# Side-chain replacements in a minibinder against a Kocuria flava enzyme

A histidine projects from a helix at the binding site of the target, a mycothiol-dependent enzyme of the maleylpyruvate isomerase family from Kocuria flava. Nonpolar residues run along the same helix, with charged side chains around them.

Target sequence: MPWIGPPLGAAMMASARIMEIFAHGQDVRDALGLPPAASPRLRHVAHLAVAARDYAFAQRRMDPPTEPFRVELTHKDETWTWGPADAAQRVHGAALDFALLATRRRHRQDCAVSAEGPDADAWLDVVQAYAGPPGPGREPGSAIR

Starting binder, 68 residues: MDVEFLFDIFEDDPELFLGLSQRKFARVYREAARLYRENDGEPVEEPTDEELAAAYRQMRAYFRRRNQ

Computed backbone of the complex, before any changes:
């Protein structure tokens, strides 16, 4: 599927491919009845979702927030961060769960991610790591955690 | 999701493929394609049983060569 969102450099095109393999690989895992698997490559999926924040709001005809968020995602014994440490609005949680949310492979209610601030809270309902329309997504409680 | 994209998924995580029989591979593909349609809202062209059998044999041959 060609990228139809904002123009991308070579690094972002490689990240889009990683995102597609993760998302569709999860469809295979769900078909096998296997739980999601974390990997260091999830950092690229998360980066796409963070970089596309304003695009995700625009896809739902919402005004994007005017200030950056702080995003803190845990993967094993590491914390991956984006945005200013002193940002008023924040998102934190498991990197795997954030990647599942951002690719629509899990519903927010099934993901271990939290938001502080009204715009960050709204973002967790619209976050997407892919280009194109938002699509229907996964129903709550419909997949193996 | 087409059959060639499954190759990339299994290359990324060979353990997902290595335990599959031909029949289970076909079942997994069809279920994964259904989930893809539900998650992304896009139609998926369904391969024939013959195309799935050929894809399975190709993937088995590929992984046997890589393990030598």
């Amino acid at each position: 599927m060609p990228w139809i969102g904002p123009p991308l450099g070579a690094a972002m095109m490689a990240s889009a491919r990683i995102m597609e393999i993760f998302a569709h690989g999860q469809d295979v895992r769900d078909a096998l009845g296997l739980p999601p698997a974390a990997s260091p490559r999830l950092r690229h999926v998360a980066h796409l979702a963070v970089a596309a924040r304003d695009y995700a709001f625009a896809q739902r005809r919402m005004d994007p927030p005017t200030e950056p968020f702080r995003v803190e995602l845990t993967h094993k014994d590491e914390t991956w961060t984006w945005g200013p440490a002193d940002a008023a609005q924040r998102v934190h949680g498991a990197a795997l769960d954030f990647a599942l949310l951002a690719t629509r492979r899990r519903h927010r209610q099934d993901c271990a991610v939290s938001a502080e601030g009204p715009d960050a809270d709204a973002w967790l309902d619209v976050v997407q790591a892919y280009a194109g329309p938002p699509g229907p997504g996964r129903e709550p409680g419909s997949a193996i955690r | 999701m087409d059959v060639e994209f499954l190759f990339d998924i299994f290359e990324d995580d060979p353990e997902l493929f290595l335990g599959l029989s031909q029949r289970k591979f076909a079942r997994v593909y069809r279920e994964a394609a259904r989930l893809y349609r539900e998650n992304d809202g896009e139609p998926v062209e369904e391969p024939t049983d013959e195309e799935l059998a050929a894809a399975y044999r190709q993937m088995r041959a590929y992984f046997r060569r890589r393990n030598q």

All structures, and all judgments of whether binding rises, falls or holds, are computed rather than measured. The binder lays helices 1 and 3 against the histidine, target H24, and its neighbors, while helix 2 reaches the end of the target helix. Each design is made from the best one so far, called the baseline, and compared with it.

## The target helix and neighboring R105

The binder with F10I+L20E is expected to bind far less avidly than the baseline. Binder F10, in helix 1, rests on target V28, while binder loop residue L20 only grazes target L32. The variant cannot be placed reliably. Lost aromatic packing may be responsible, but its effect cannot be separated from that of the added charge.

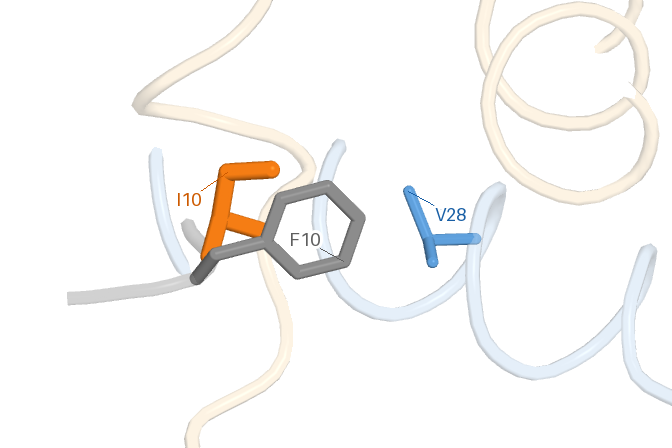
F10I overlaid on the earlier pose beside target V28, with the old side chain gray, the new one orange and the target residue blue. Dashes in these pictures mark polar contacts in a single prediction; the description keeps to bonds found in a majority of the models.

The predicted effect of L35S on binding is strongly detrimental. Binder L35, in helix 3, lies across target D27, D30 and A31, and no dependable complex emerges with serine. A short polar side chain probably cannot cover this stretch of helix.

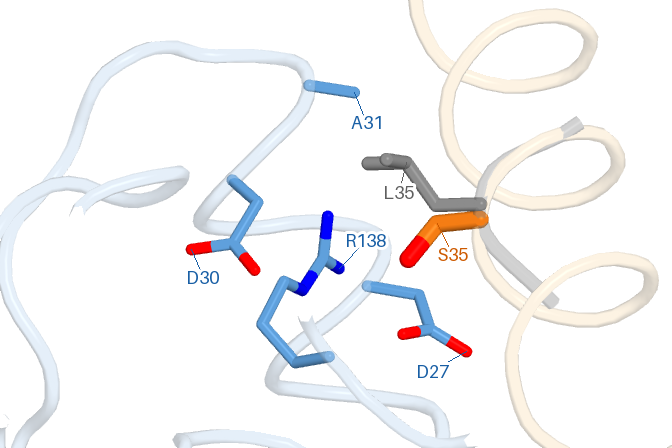
L35S overlaid on the earlier pose, with target D27, D30, A31 and R138.

Introduced into the baseline, D40Y produces a large loss in computed binding. Binder D40, at the end of helix 3, forms a salt bridge with target R105. Tyrosine instead hydrogen-bonds to R105 and lies against it and target Y130. Binder N39 gains contact with target R104 but loses its hydrogen bond to target D27, and binder L16 loses its packing against target L32. The bulky ring may gain its contacts by unsettling the fit elsewhere.

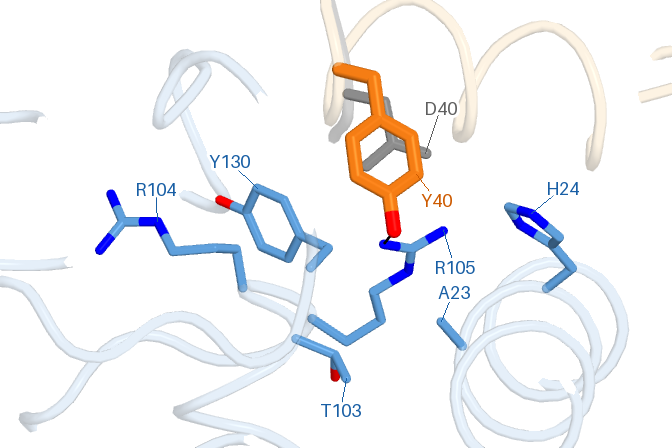
D40Y among target H24, R104, R105 and Y130.

With A32F, the binder is predicted to bind far less avidly than the baseline. Binder A32, in helix 3, sits against target D27 and V28, and the variant has no reliable pose. Alanine allows helices to approach closely, so there is probably no room for a phenyl ring.

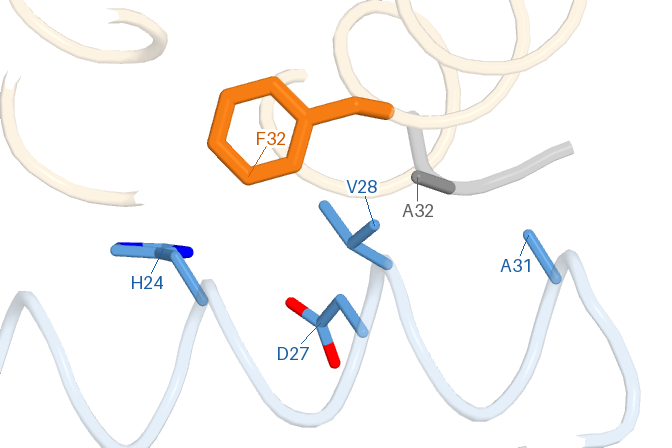
A32F with target H24, D27, V28 and A31.

The modelled effect of L16F is strongly unfavorable. Binder L16, in helix 2, fits against target R29 and L32, whereas the phenylalanine design cannot be positioned with confidence. Both side chains are hydrophobic, which suggests that shape matters. The starting binder remains the baseline.

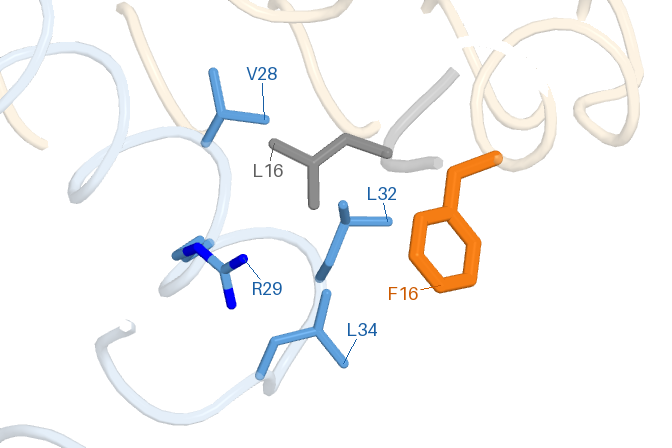
L16F overlaid on the earlier pose, with target V28, R29, L32 and L34.

## Binder helix 1 and the end of helix 3

Introducing I9V+N39A produces a predicted gain in binding. In helix 1, valine keeps the isoleucine's contacts with target H24, G25 and V28. In helix 3, alanine gives up the asparagine's hydrogen bonds to target D27 and R138, stays against target R105 and forms a backbone-to-backbone hydrogen bond with target G137. Binder L35 now reaches target R138, while binder F5 and L16 lose packing against target I21 and L32, respectively. Smaller side chains may let the binder settle against the target loop, although neither replacement is tested alone. Both are carried forward.

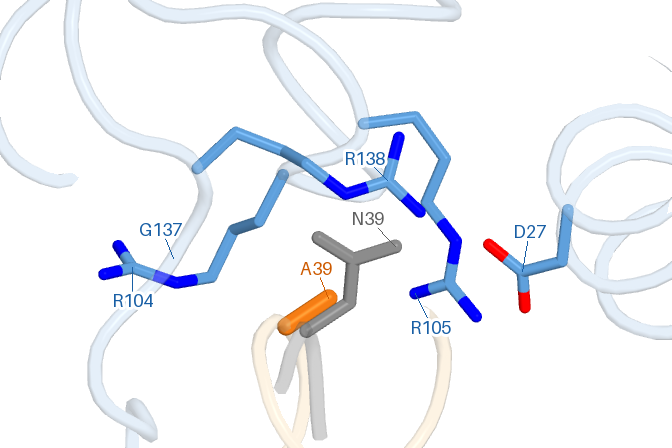
N39A with target D27, R104, R105, G137 and R138.

The binder with D40T is expected to bind more avidly than this new baseline. The salt bridge to target R105 disappears, and threonine only brushes target R105, G135 and P136. Packing is also lost between binder L35 and target D27, and between binder A39 and target R105. The contacts do not explain the gain. D40T joins the baseline.

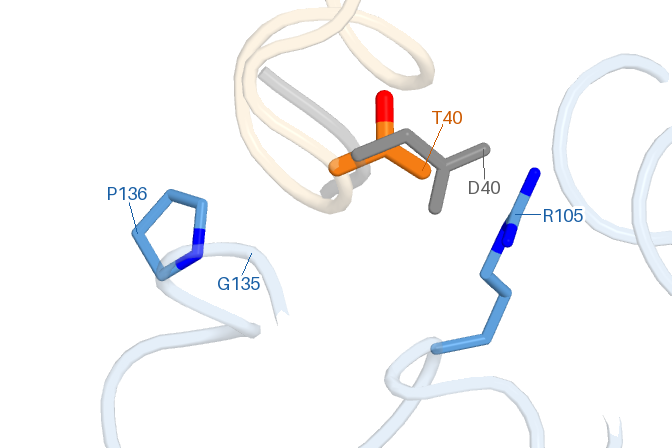
D40T with target R105, G135 and P136.

The computed effect of T40V is roughly neutral. Valine, similar in size but lacking the hydroxyl, trades threonine's light contacts for packing against target Y130, and binder M1 comes to rest on target H24. The hydroxyl therefore seems dispensable, but the baseline keeps threonine.

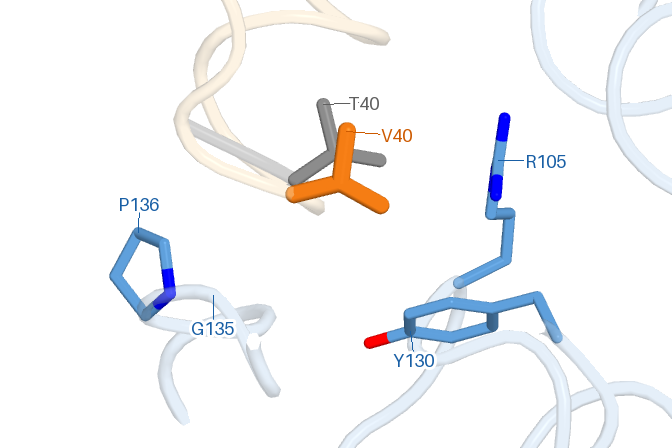
T40V with target R105, Y130, G135 and P136.

Made together, D12V+T40M produce a large loss in predicted binding. Binder D12, in helix 1, lies against target I21 and pairs with target R41, a salt bridge that valine cannot make. Methionine meanwhile puts a long side chain where binder T40 makes only light contact. No trustworthy pose results, and either replacement could be responsible.

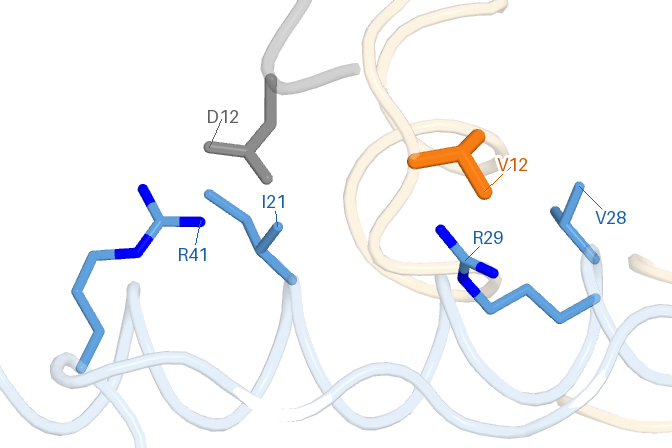
D12V overlaid on the earlier pose, with target I21, V28, R29 and R41.

## Binder helix 2 and the rim of the interface

On the current baseline, L16F is again predicted to give much less avid binding. Binder L16 now only skims target V28, R29, L32 and L34, yet phenylalanine shifts the pose and finds no stable contact. Binder V9 loses its packing against target H24, as does binder D12 against target I21. Even a lightly engaged position can apparently be too tight for a rigid ring.

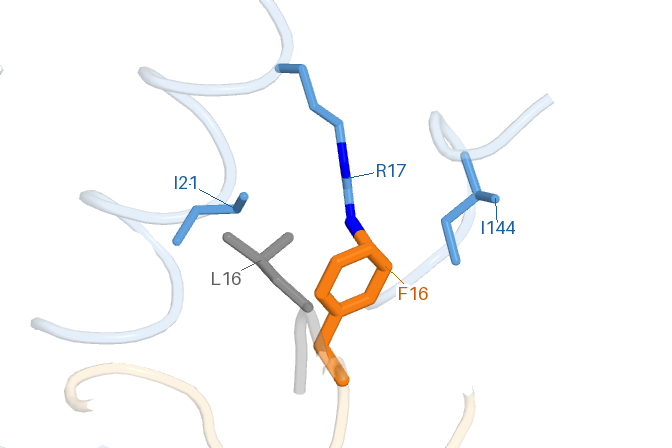
L16F with the old binder overlaid on the new pose, near target R17, I21 and I144.

The effect of E31Y on modelled binding is strongly detrimental. Glutamate and tyrosine at this helix 3 position both lean on target A31, so the contacts leave the loss unexplained. Removing a negative charge near an arginine-rich surface is one possible cause.

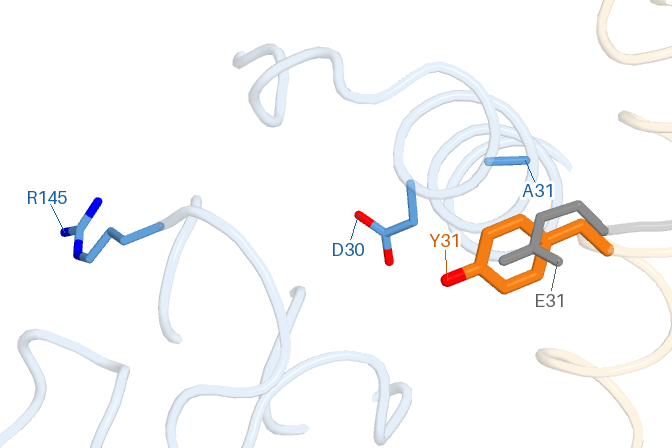
E31Y with target D30, A31 and R145.

Placed in the baseline, D12N+L16S produces a steep drop in computed binding. Asparagine keeps the size of binder D12 but lacks the charge that pairs with target R41. Serine removes most of binder L16's nonpolar surface near target V28 and L32. The complex is no longer modelled with confidence, and the two effects cannot be separated.

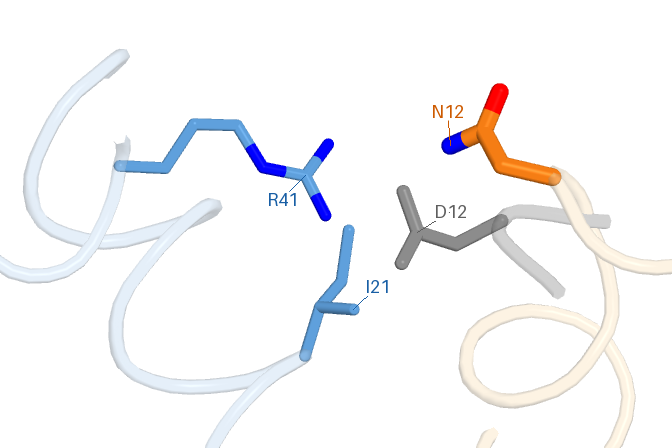
D12N overlaid on the earlier pose, with target I21 and R41.

The binder with E42Q is expected to bind about as avidly as the baseline. This residue lies in the loop after helix 3 and grazes target P133 as either acid or amide, so its charge seems to matter little here. The replacement is not kept.

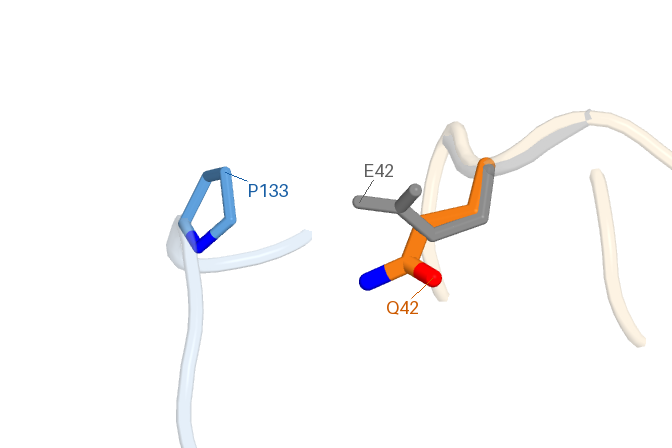
E42Q beside target P133.

The predicted effect of L16D is severely detrimental. Leucine's light contacts with target V28, R29, L32 and L34 give way to an uncertain pose. Aspartate could in principle pair with target R29, but the otherwise nonpolar patch probably disfavors a charge. The baseline is unchanged.

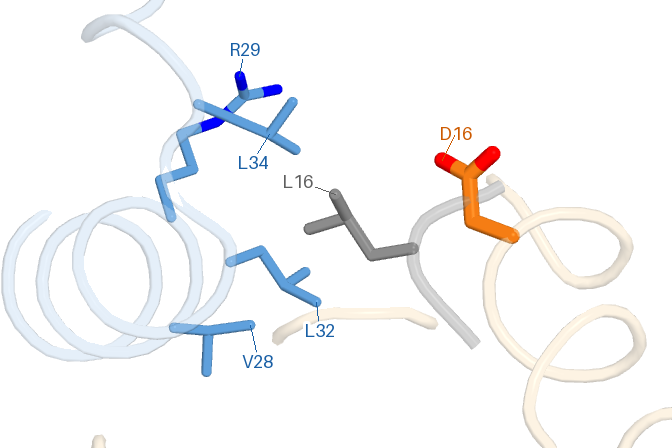
L16D overlaid on the earlier pose, with target V28, R29, L32 and L34.

## The aromatic residues facing target H24 and V28

Introduced into the baseline, F10A+Y36R produces a loss in predicted binding. Alanine forfeits binder F10's contact with target V28, while arginine in helix 3 lies against target H24 as the tyrosine does. Binder L16 and F17 now pack against target V28, and L16 also against target L32. These contacts may compensate only partly for the missing phenyl ring, or the new positive charge may sit poorly near target R105. Neither replacement is kept.

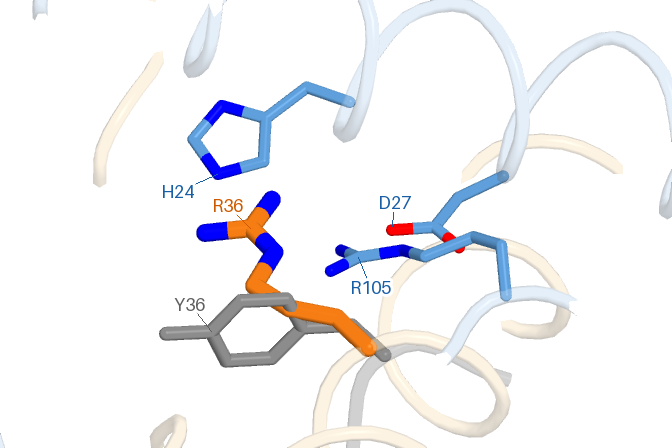
Y36R with target H24, D27 and R105.

The binder with Y36S is predicted to bind more avidly than the baseline. Serine exchanges the ring's packing against target H24 for a hydrogen bond to target R105. Binder A39 gains contact with target R104 and R105, and binder L35 regains target D27 while losing target A31. The smaller side chain may let helix 3 seat closer to the two arginines. Y36S is retained.

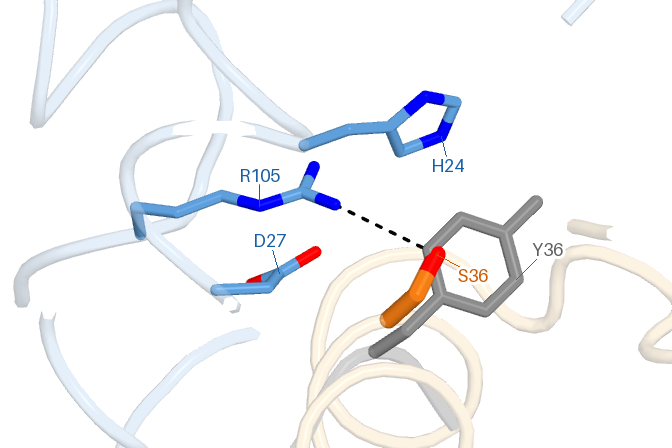
Y36S with target H24, D27 and R105.

## The interface as a whole

The best design carries I9V+Y36S+N39A+D40T. Its interface is modelled with confidence, and it is predicted to bind far better than the starting binder.

Final sequence: MDVEFLFDVFEDDPELFLGLSQRKFARVYREAARLSREATGEPVEEPTDEELAAAYRQMRAYFRRRNQ

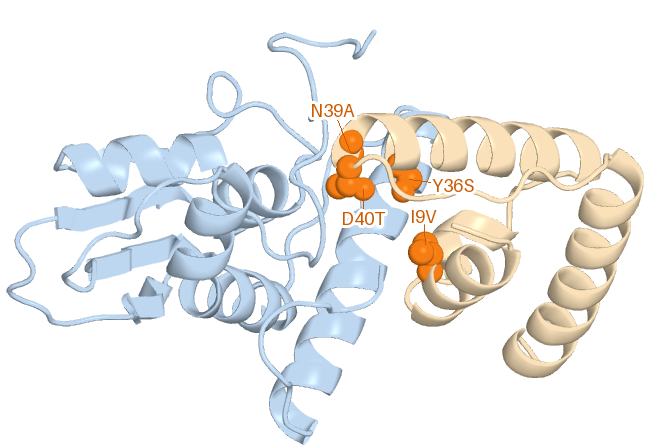
The final complex, with the target pale blue, the binder pale orange and side chains that differ from the start as orange spheres.

The predictions favor a closely fitted nonpolar surface along the target helix from H24 to L32, supplied by binder F5, V9, F10, L16, V28, A32 and L35. Single replacements support alanine at binder position 32 and leucine at 16 and 35. Binder D8, D12 and D13 border this surface with salt bridges to target R17, R41 and R29, respectively, although D12 is tested only in paired replacements and the other two not at all.

Toward the end of helix 3, the predictions favor small side chains: serine at 36 to hydrogen-bond with target R105, alanine at 39 with its backbone bonded to target G137, and threonine or valine at 40. They disfavor the aromatic replacements at binder positions 16, 31, 32 and 40, and short polar or acidic side chains in place of L16 or L35.